# Fitting a minibinder to an exposed strand of a Sphingobium McjB-domain protein

The surface covered by this binder was built around a target β-strand with backbone groups free to pair. Beside it lay a loop rich in phenylalanine and proline, and toward one end an aspartate sat near a hydrophobic helical patch. The target was the microcin J25-processing protein McjB C-terminal domain-containing protein from Sphingobium, possibly just one domain of it, and the binder was a 69-residue miniprotein.

Target sequence: MLSLDLFGAPTARCGDGVVTLDFEADAYSCHYDPVDHGWEVGAEPRLPIWREPEAPDDRLEAGDRRLFMRAWCAALPSFFRKPIRSLMIEAMHLGQAPFRRSAASAHDLAARFERMNLYLPYRASCLLRAYALLHYLSYHGRSADWVIGVQLFPFRAHCWLAIDDMLIGERVHLIEDYVPIFRLRQS

Starting binder: MSRRVSKERNVALEERFAADVPPDEEIRVDLVYNRDGELSGIGVTVNGKLALEIDEDVAEALLDALERA

Here is the predicted structure of the unmutated complex.
């Protein structure tokens, strides 16, 4: 379980390097820190084993397009005006919103969201997509954890949503090599 | 900023700066990446205090020079 401290600087080890997510700087910093290999076995953290939902139902219901547009209208201004920490704080508030819980699961809702995303004329970054999906889930009384993962040599960052070890709106093969550095728990 | 970041350039930069930290001093070189994963700077800390900060343009020029060395 990774640190949930939005006012700290969570870290992750990626081989011979260490990555820090600096919420104050809205940036990542990386430095070389090779493991001392005496005769000790390396103590690198094990990567989580993620799962995908089987055959989620992406059939739209009445009002889904309206809530989809509402989610993007809410997400876009905040995303371009606020640092990651503020977006994470907003996401916590979304998880506590008193919307009526849909009969549809978060997996099904994410599938609907991704199906509707096909009509957008642009491709959102992973961070923006996750933030918008959290809005859409909240309108259906659902939530998910927001996970940030990193890798080194070379540096890459990615984010996705999850409930326990189940990916929401994300594929295992795209994220299986990332080390989680931060996880925003929703409930 | 461009999402196209050379994989080779990133690896070379990370390896070059990582190898510059002598074991008898507490000098640390940090590569800084913005939230889009693009190199945005280099920080040098000496004994836990920031001693030098290099912006994106200088960092990319330095990487180019190191790759040619």
């Amino acid at each position: 379980m990774l640190s949930l401290d939005l006012f700290g600087a969570p870290t992750a080890r990626c081989g011979d390097g260490v990555v820090t997510l600096d919420f104050e700087a809205d940036a990542y910093s990386c430095h070389y820190d090779p493991v001392d290999h005496g005769w000790e076995v390396g103590a690198e953290p094990r990567l989580p084993i993620w799962r995908e939902p089987e055959a989620p139902d992406d059939r739209l219901e009445a009002g889904d397009r309206r809530l989809f547009m509402r989610a993007w209208c809410a997400a876009l201004p905040s995303f371009f005006r606020k640092p990651i920490r503020s977006l994470m704080i907003e996401a916590m508030h979304l998880g506590q919103a008193p919307f009526r819980r849909s009969a549809a699961s978060a997996h099904d809702l994410a599938a609907r969201f991704e199906r509707m995303n096909l009509y957008l004329p642009y491709r959102a970054s992973c961070l923006l997509r996750a933030y918008a999906l959290l809005h859409y889930l909240s309108y259906h009384g659902r939530s998910a954890d927001w996970v940030i993962g990193v890798q080194l040599f070379p540096f890459r960052a990615h984010c996705w949503l999850a409930i326990d070890d189940m990916l929401i709106g994300e594929r295992v093969h795209l994220i299986e090599d990332y080390v989680p550095i931060f996880r925003l728990r929703q409930s | 900023m461009s999402r196209r970041v050379s994989k080779e350039r990133n690896v070379a930069l990370e390896e070059r700066f990582a190898a510059d930290v002598p074991p008898d001093e507490e000098i640390r070189v940090d590569l800084v990446y913005n939230r889009d994963g693009e190199l945005s700077g280099i920080g040098v800390t000496v004994n836990g205090k920031l001693a030098l900060e290099i912006d994106e343009d200088v960092a990319e020029a330095l990487l180019d020079a190191l790759e040619r060395a």

The binder's first strand ran alongside the target strand, with backbone hydrogen bonds from binder Leu31 to target Cys30 and from binder Tyr33 to target Tyr28. Its first helix lay against target Phe153 and Pro154, and its Arg35 formed a salt bridge with target Asp26.

All structures, and all judgments of whether binding rose, fell or held, were computed rather than measured. Each step was compared with the parent sequence, meaning the best design up to that point.

## 1. Leu31 to Val

With Leu31 changed to Val, predicted binding was much higher. This strand position kept its backbone hydrogen bond to target Cys30, and the differences appeared elsewhere. Binder Arg4 reached target Pro154 and the Phe155 backbone, binder Lys7 gained a salt bridge to target Asp16, and binder Val11 left target Phe153. Valine favors strands and may have helped this particular sequence settle differently. It was carried forward.

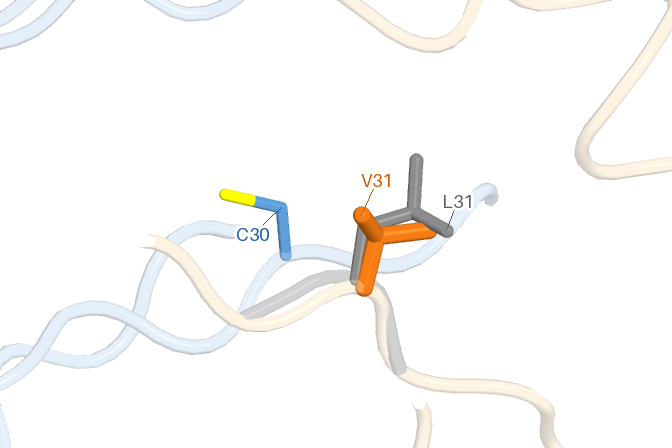
Leu31 to Val beside target Cys30, with the old side chain in gray, the new one in orange and the target in blue. The close-ups each come from a single predicted structure, whose polar contacts are dashed; the text goes by what most predictions agree on, which may be fewer bonds.

## 2. Asn10 to Tyr

Modelled binding by the Asn10 to Tyr variant surpassed that of the parent sequence. From the first helix, asparagine had rested against target Tyr32 alone, whereas tyrosine also reached Cys30, His31 and Phe153. The larger ring probably helped by spanning the target's strand and loop, although binder Arg4 lost its hydrogen bond to target Phe155. Tyr10 was kept.

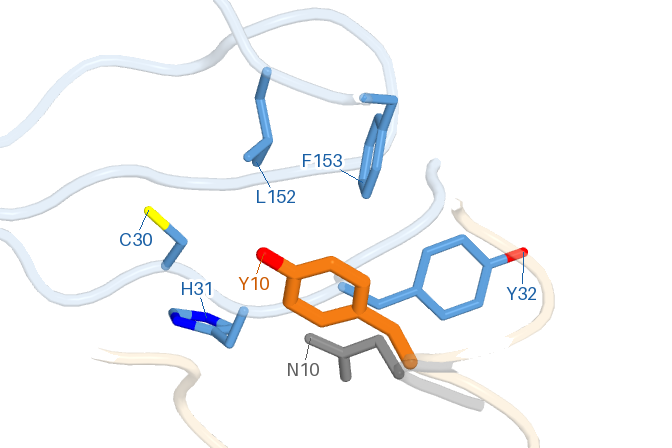
Asn10 to Tyr with target Cys30, His31, Tyr32, Leu152 and Phe153.

## 3. Val11 to Tyr, Asp30 to Glu and Val32 to Thr

Val11 to Tyr, Asp30 to Glu and Val32 to Thr were examined together, and the result was a large predicted loss. In the helix, binder residue 11 still lay against target Tyr32. In the strand, binder Glu30 kept aspartate's hydrogen bond to target His31, leaned on that residue, and traded packing against Ser29 for a hydrogen bond. Binder Thr32 met target Ser29 more closely than valine had. These contacts did not explain the loss or single out a culprit, and the set was dropped.

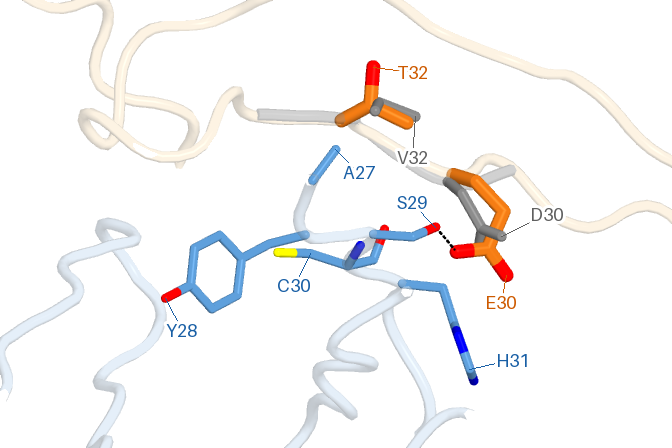
Asp30 to Glu and Val32 to Thr along target Ala27 through His31.

## 4. Val29 to Ile

With Val29 changed to Ile, the binder was predicted to perform like its parent. This strand residue only grazed target Cys30 and His31, and the extra methyl group added just a faint contact with Tyr32. Valine stayed.

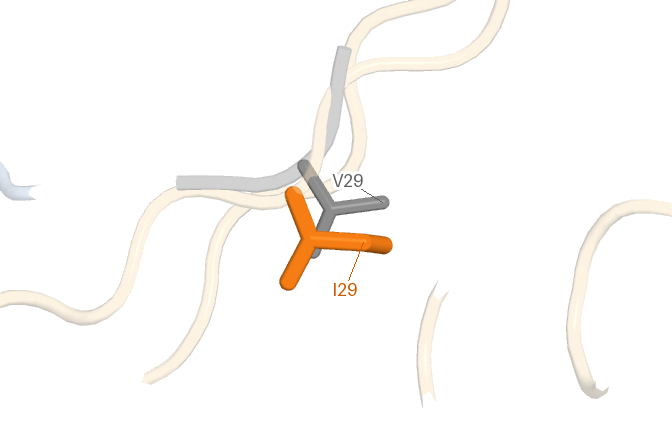
Val29 to Ile, with no target residue near enough to be drawn.

## 5. Val31 to Tyr

The Val31 to Tyr variant looked like a setback in the calculations. The backbone bond to target Cys30 survived, while neighboring binder Asp30 switched from packing against target Ser29 to hydrogen bonding with it. A bulky aromatic ring may have fitted this strand position poorly, and it was not kept.

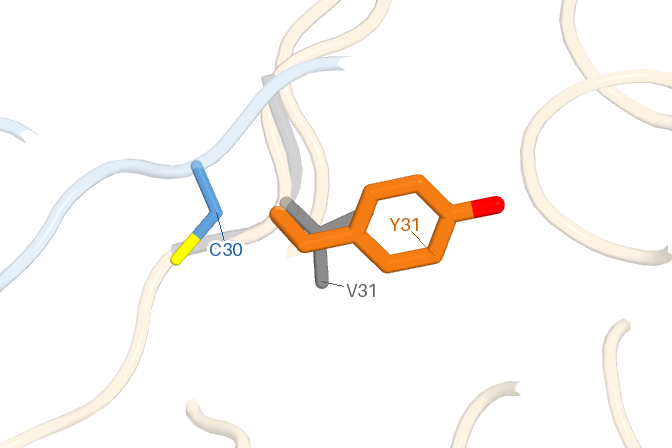
Val31 to Tyr beside target Cys30.

## 6. Val31 to Ile

As for Val31 to Ile, it was expected to bind about as well as the parent sequence. Pairing with target Cys30 was unchanged. Isoleucine is hydrophobic and β-branched like valine, which plausibly made it an easy substitute. Val31 remained.

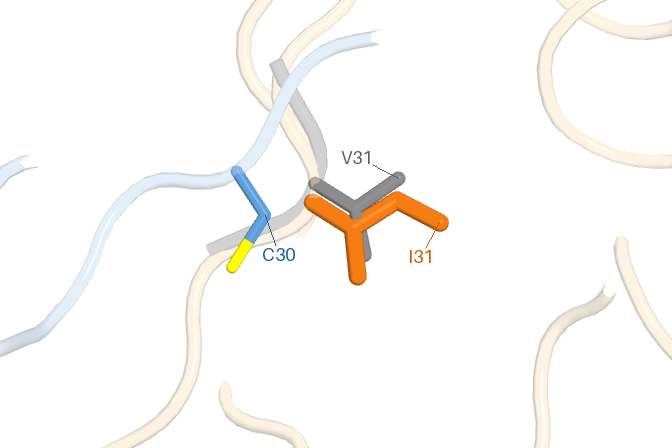
Val31 to Ile beside target Cys30.

## 7. Lys7 to Arg

For Lys7 to Arg, computed binding was steady. Both side chains reached from the helix to form a salt bridge with target Asp16 while lying against Tyr32 and Phe153. Arginine apparently did much the same job, and lysine stayed.

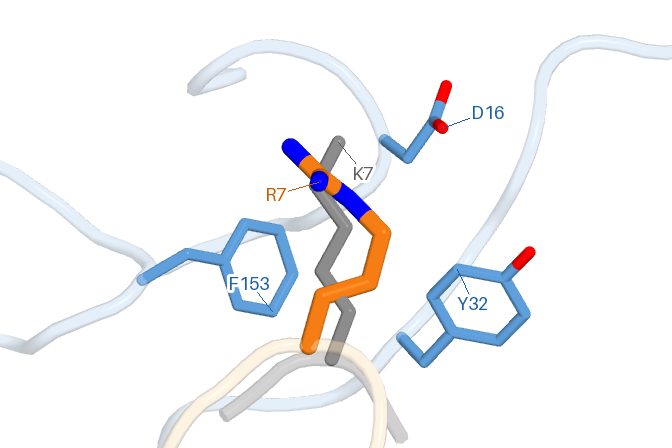
Lys7 to Arg with target Asp16, Tyr32 and Phe153.

## 8. Arg4 to Pro

Predicted binding by the Arg4 to Pro variant resembled that of the parent sequence. Either residue in this binder loop rested on target Pro154, suggesting that the contact did not need a long, charged side chain. Arg4 was retained.

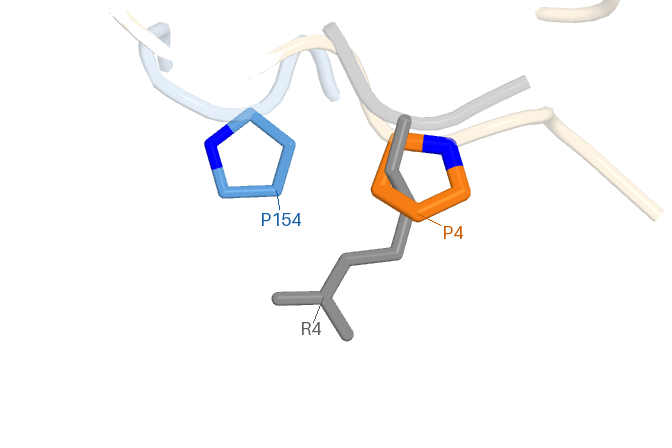
Arg4 to Pro next to target Pro154.

## 9. Val5 to Tyr

When Val5 to Tyr was examined, the result was a loss in modelled binding. Both residues merely skimmed target Phe153 and Pro154 from the binder loop, so the ring added no real packing. Farther away, binder Asp30 stopped packing against target Ser29, but the cause of the loss remained unclear. The change was discarded.

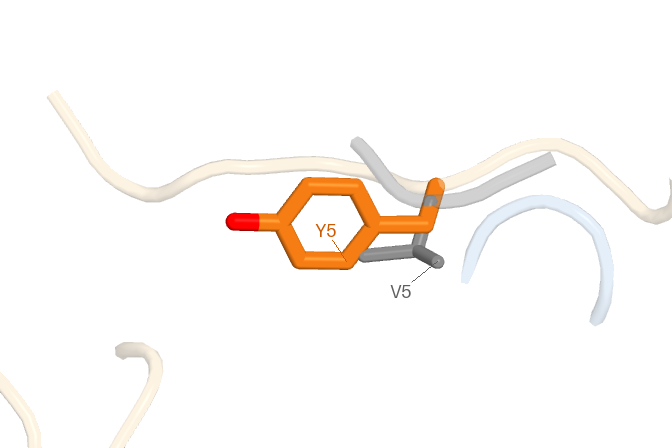
Val5 to Tyr, with no target residue close enough to appear.

## 10. Arg28 to Lys

With Arg28 changed to Lys, the binder performed like its parent in the prediction. Both long, basic side chains lay against target His31 from the binder strand, consistent with a conservative swap. Arginine stayed.

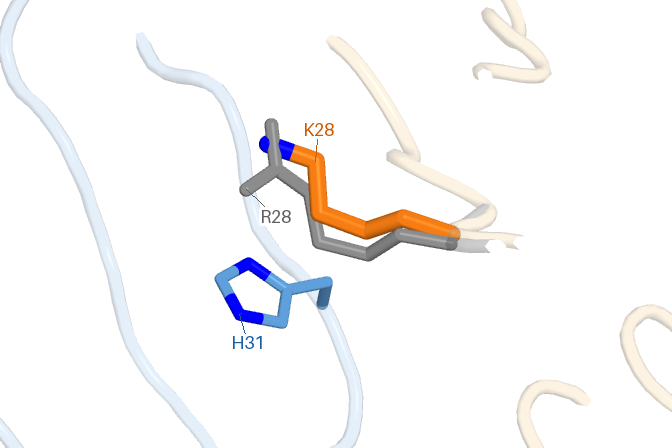
Arg28 to Lys beside target His31.

## 11. Val32 to Ile

Val32 to Ile looked like a wash for predicted binding. Valine had only brushed target Ala27, Tyr28 and Ser29, whereas the longer isoleucine sat against Ser29. That closer contact between the strands brought no evident benefit, and the parent sequence stood.

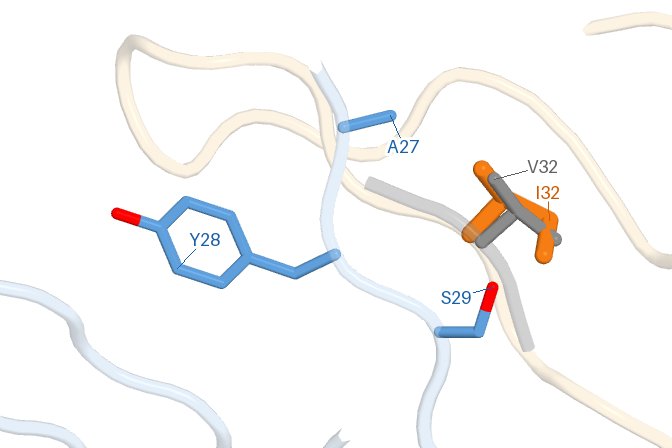
Val32 to Ile with target Ala27, Tyr28 and Ser29.

## 12. Val31 to Ser

As for Val31 to Ser, it was predicted to bind far worse. The backbone bond to target Cys30 persisted, but binder Asp30 lost its packing against target Ser29 and its hydrogen bond to His31. New hydrogen bonds from binder Arg4 and Tyr10 to the target backbone did not compensate. Small, polar serine may have supported the strand less well than an aliphatic residue. Valine was kept.

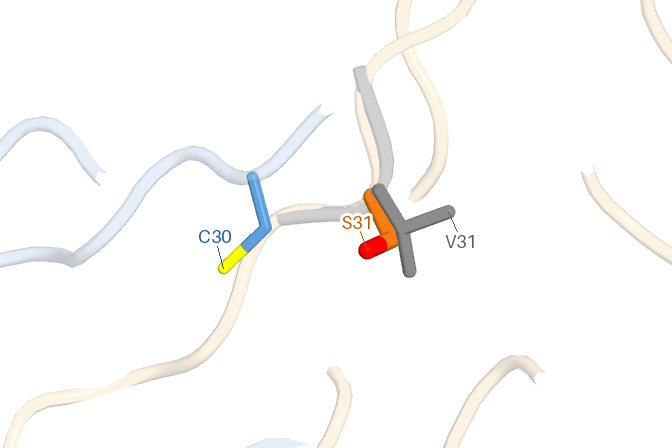
Val31 to Ser beside target Cys30.

## 13. Arg9 to Thr, Tyr33 to Phe and Asp36 to Glu

For Arg9 to Thr, Tyr33 to Phe and Asp36 to Glu together, computed binding was higher. Binder residue 9, in the helix, had no lasting target contact in either form. Binder Phe33, without the hydroxyl, kept the backbone bond to target Tyr28 and the packing against Cys30 and Phe155. In the following loop, binder Glu36 just reached target Phe79 and Ser125, where aspartate had made no consistent contact. Binder Tyr10 also came off target Tyr32. Nothing here clearly explained the gain or assigned it to one change. All three were carried forward.

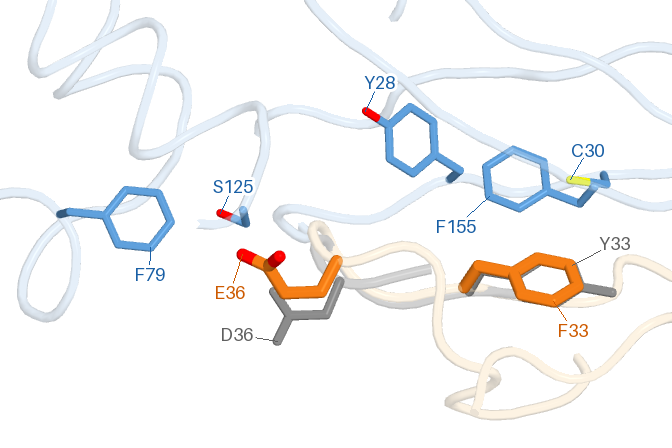
Tyr33 to Phe and Asp36 to Glu with target Tyr28, Cys30, Phe79, Ser125 and Phe155.

## 14. Val31 to Leu

Modelled binding by the Val31 to Leu variant resembled that of the parent sequence. The backbone bond to target Cys30 again held. This reversed the first step without giving back its large gain, so valine's advantage over leucine apparently depended on the surrounding sequence. Val31 stayed.

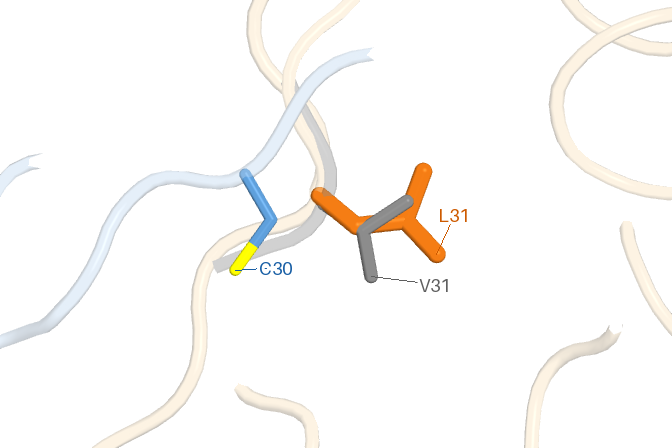
Val31 to Leu beside target Cys30.

## 15. Lys7 to Ile, Arg28 to Tyr and Asn34 to Tyr

Examined together, Lys7 to Ile, Arg28 to Tyr and Asn34 to Tyr gave a predicted loss. Binder Ile7 still met target Tyr32 and Phe153 but could not form the Asp16 salt bridge. Binder Tyr28 kept contact with target His31 and added Asp33, while binder loop residue 34 remained at the fringe of the target strand. Binder Tyr10 and Asp30 gained packing, but Arg35 slipped off target Phe79. Losing the salt bridge may have mattered, though no change was isolated. None was kept.

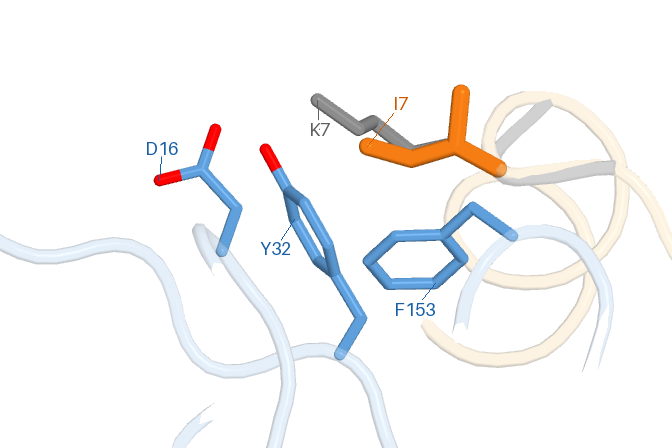
Lys7 to Ile with target Asp16, Tyr32 and Phe153.

## 16. Lys7 to His

With Lys7 changed to His, the binder was computed to perform like its parent. Histidine replaced the salt bridge to target Asp16 with a hydrogen bond and still lay against Tyr32 and Phe153, while binder Tyr10 picked up target Leu152. A polar partner for the aspartate thus seemed sufficient. Lysine remained.

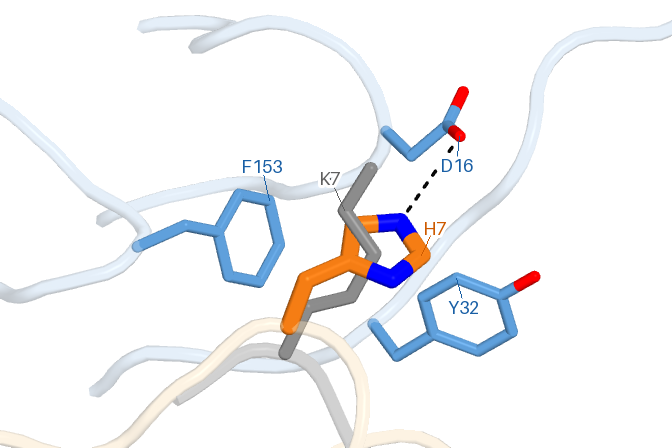
Lys7 to His with target Asp16, Tyr32 and Phe153.

## What this target wants from a binder

The best design came from step 13 and carried Thr9, Tyr10, Val31, Phe33 and Glu36. Its predicted binding was far better than the starting binder's, and its interface was modelled with confidence.

Final binder: MSRRVSKETYVALEERFAADVPPDEEIRVDVVFNREGELSGIGVTVNGKLALEIDEDVAEALLDALERA

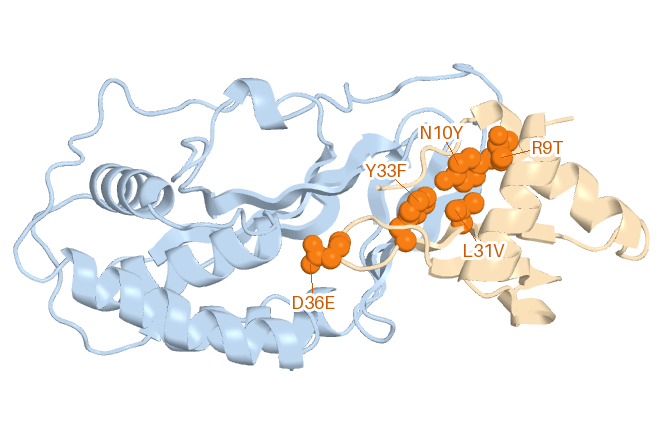
The final complex, with the target in pale blue, the binder in pale orange and side chains that differ from the start as orange spheres.

The predictions favored a binder strand paired through positions 31 and 33 with target Cys30 and Tyr28. Binder position 31 did best with valine, isoleucine or, in the later sequence, leucine. At binder position 33, an aromatic ring covered target Cys30 and Phe155 without needing a hydroxyl. Binder Arg35 engaged target Asp26, the Phe79 and Lys82 backbones, and Ile84, but it was never varied.

On the binder helix, the predictions favored tyrosine at position 10, spanning the target's strand and loop. They accepted lysine, arginine or histidine at position 7, each offering target Asp16 a polar partner while resting on the nearby aromatic rings.

They disfavored serine or tyrosine at binder position 31, tyrosine at position 5, and the combinations in steps 3 and 15. Simply enlarging the lightly engaged valines at positions 29 and 32 brought no predicted gain.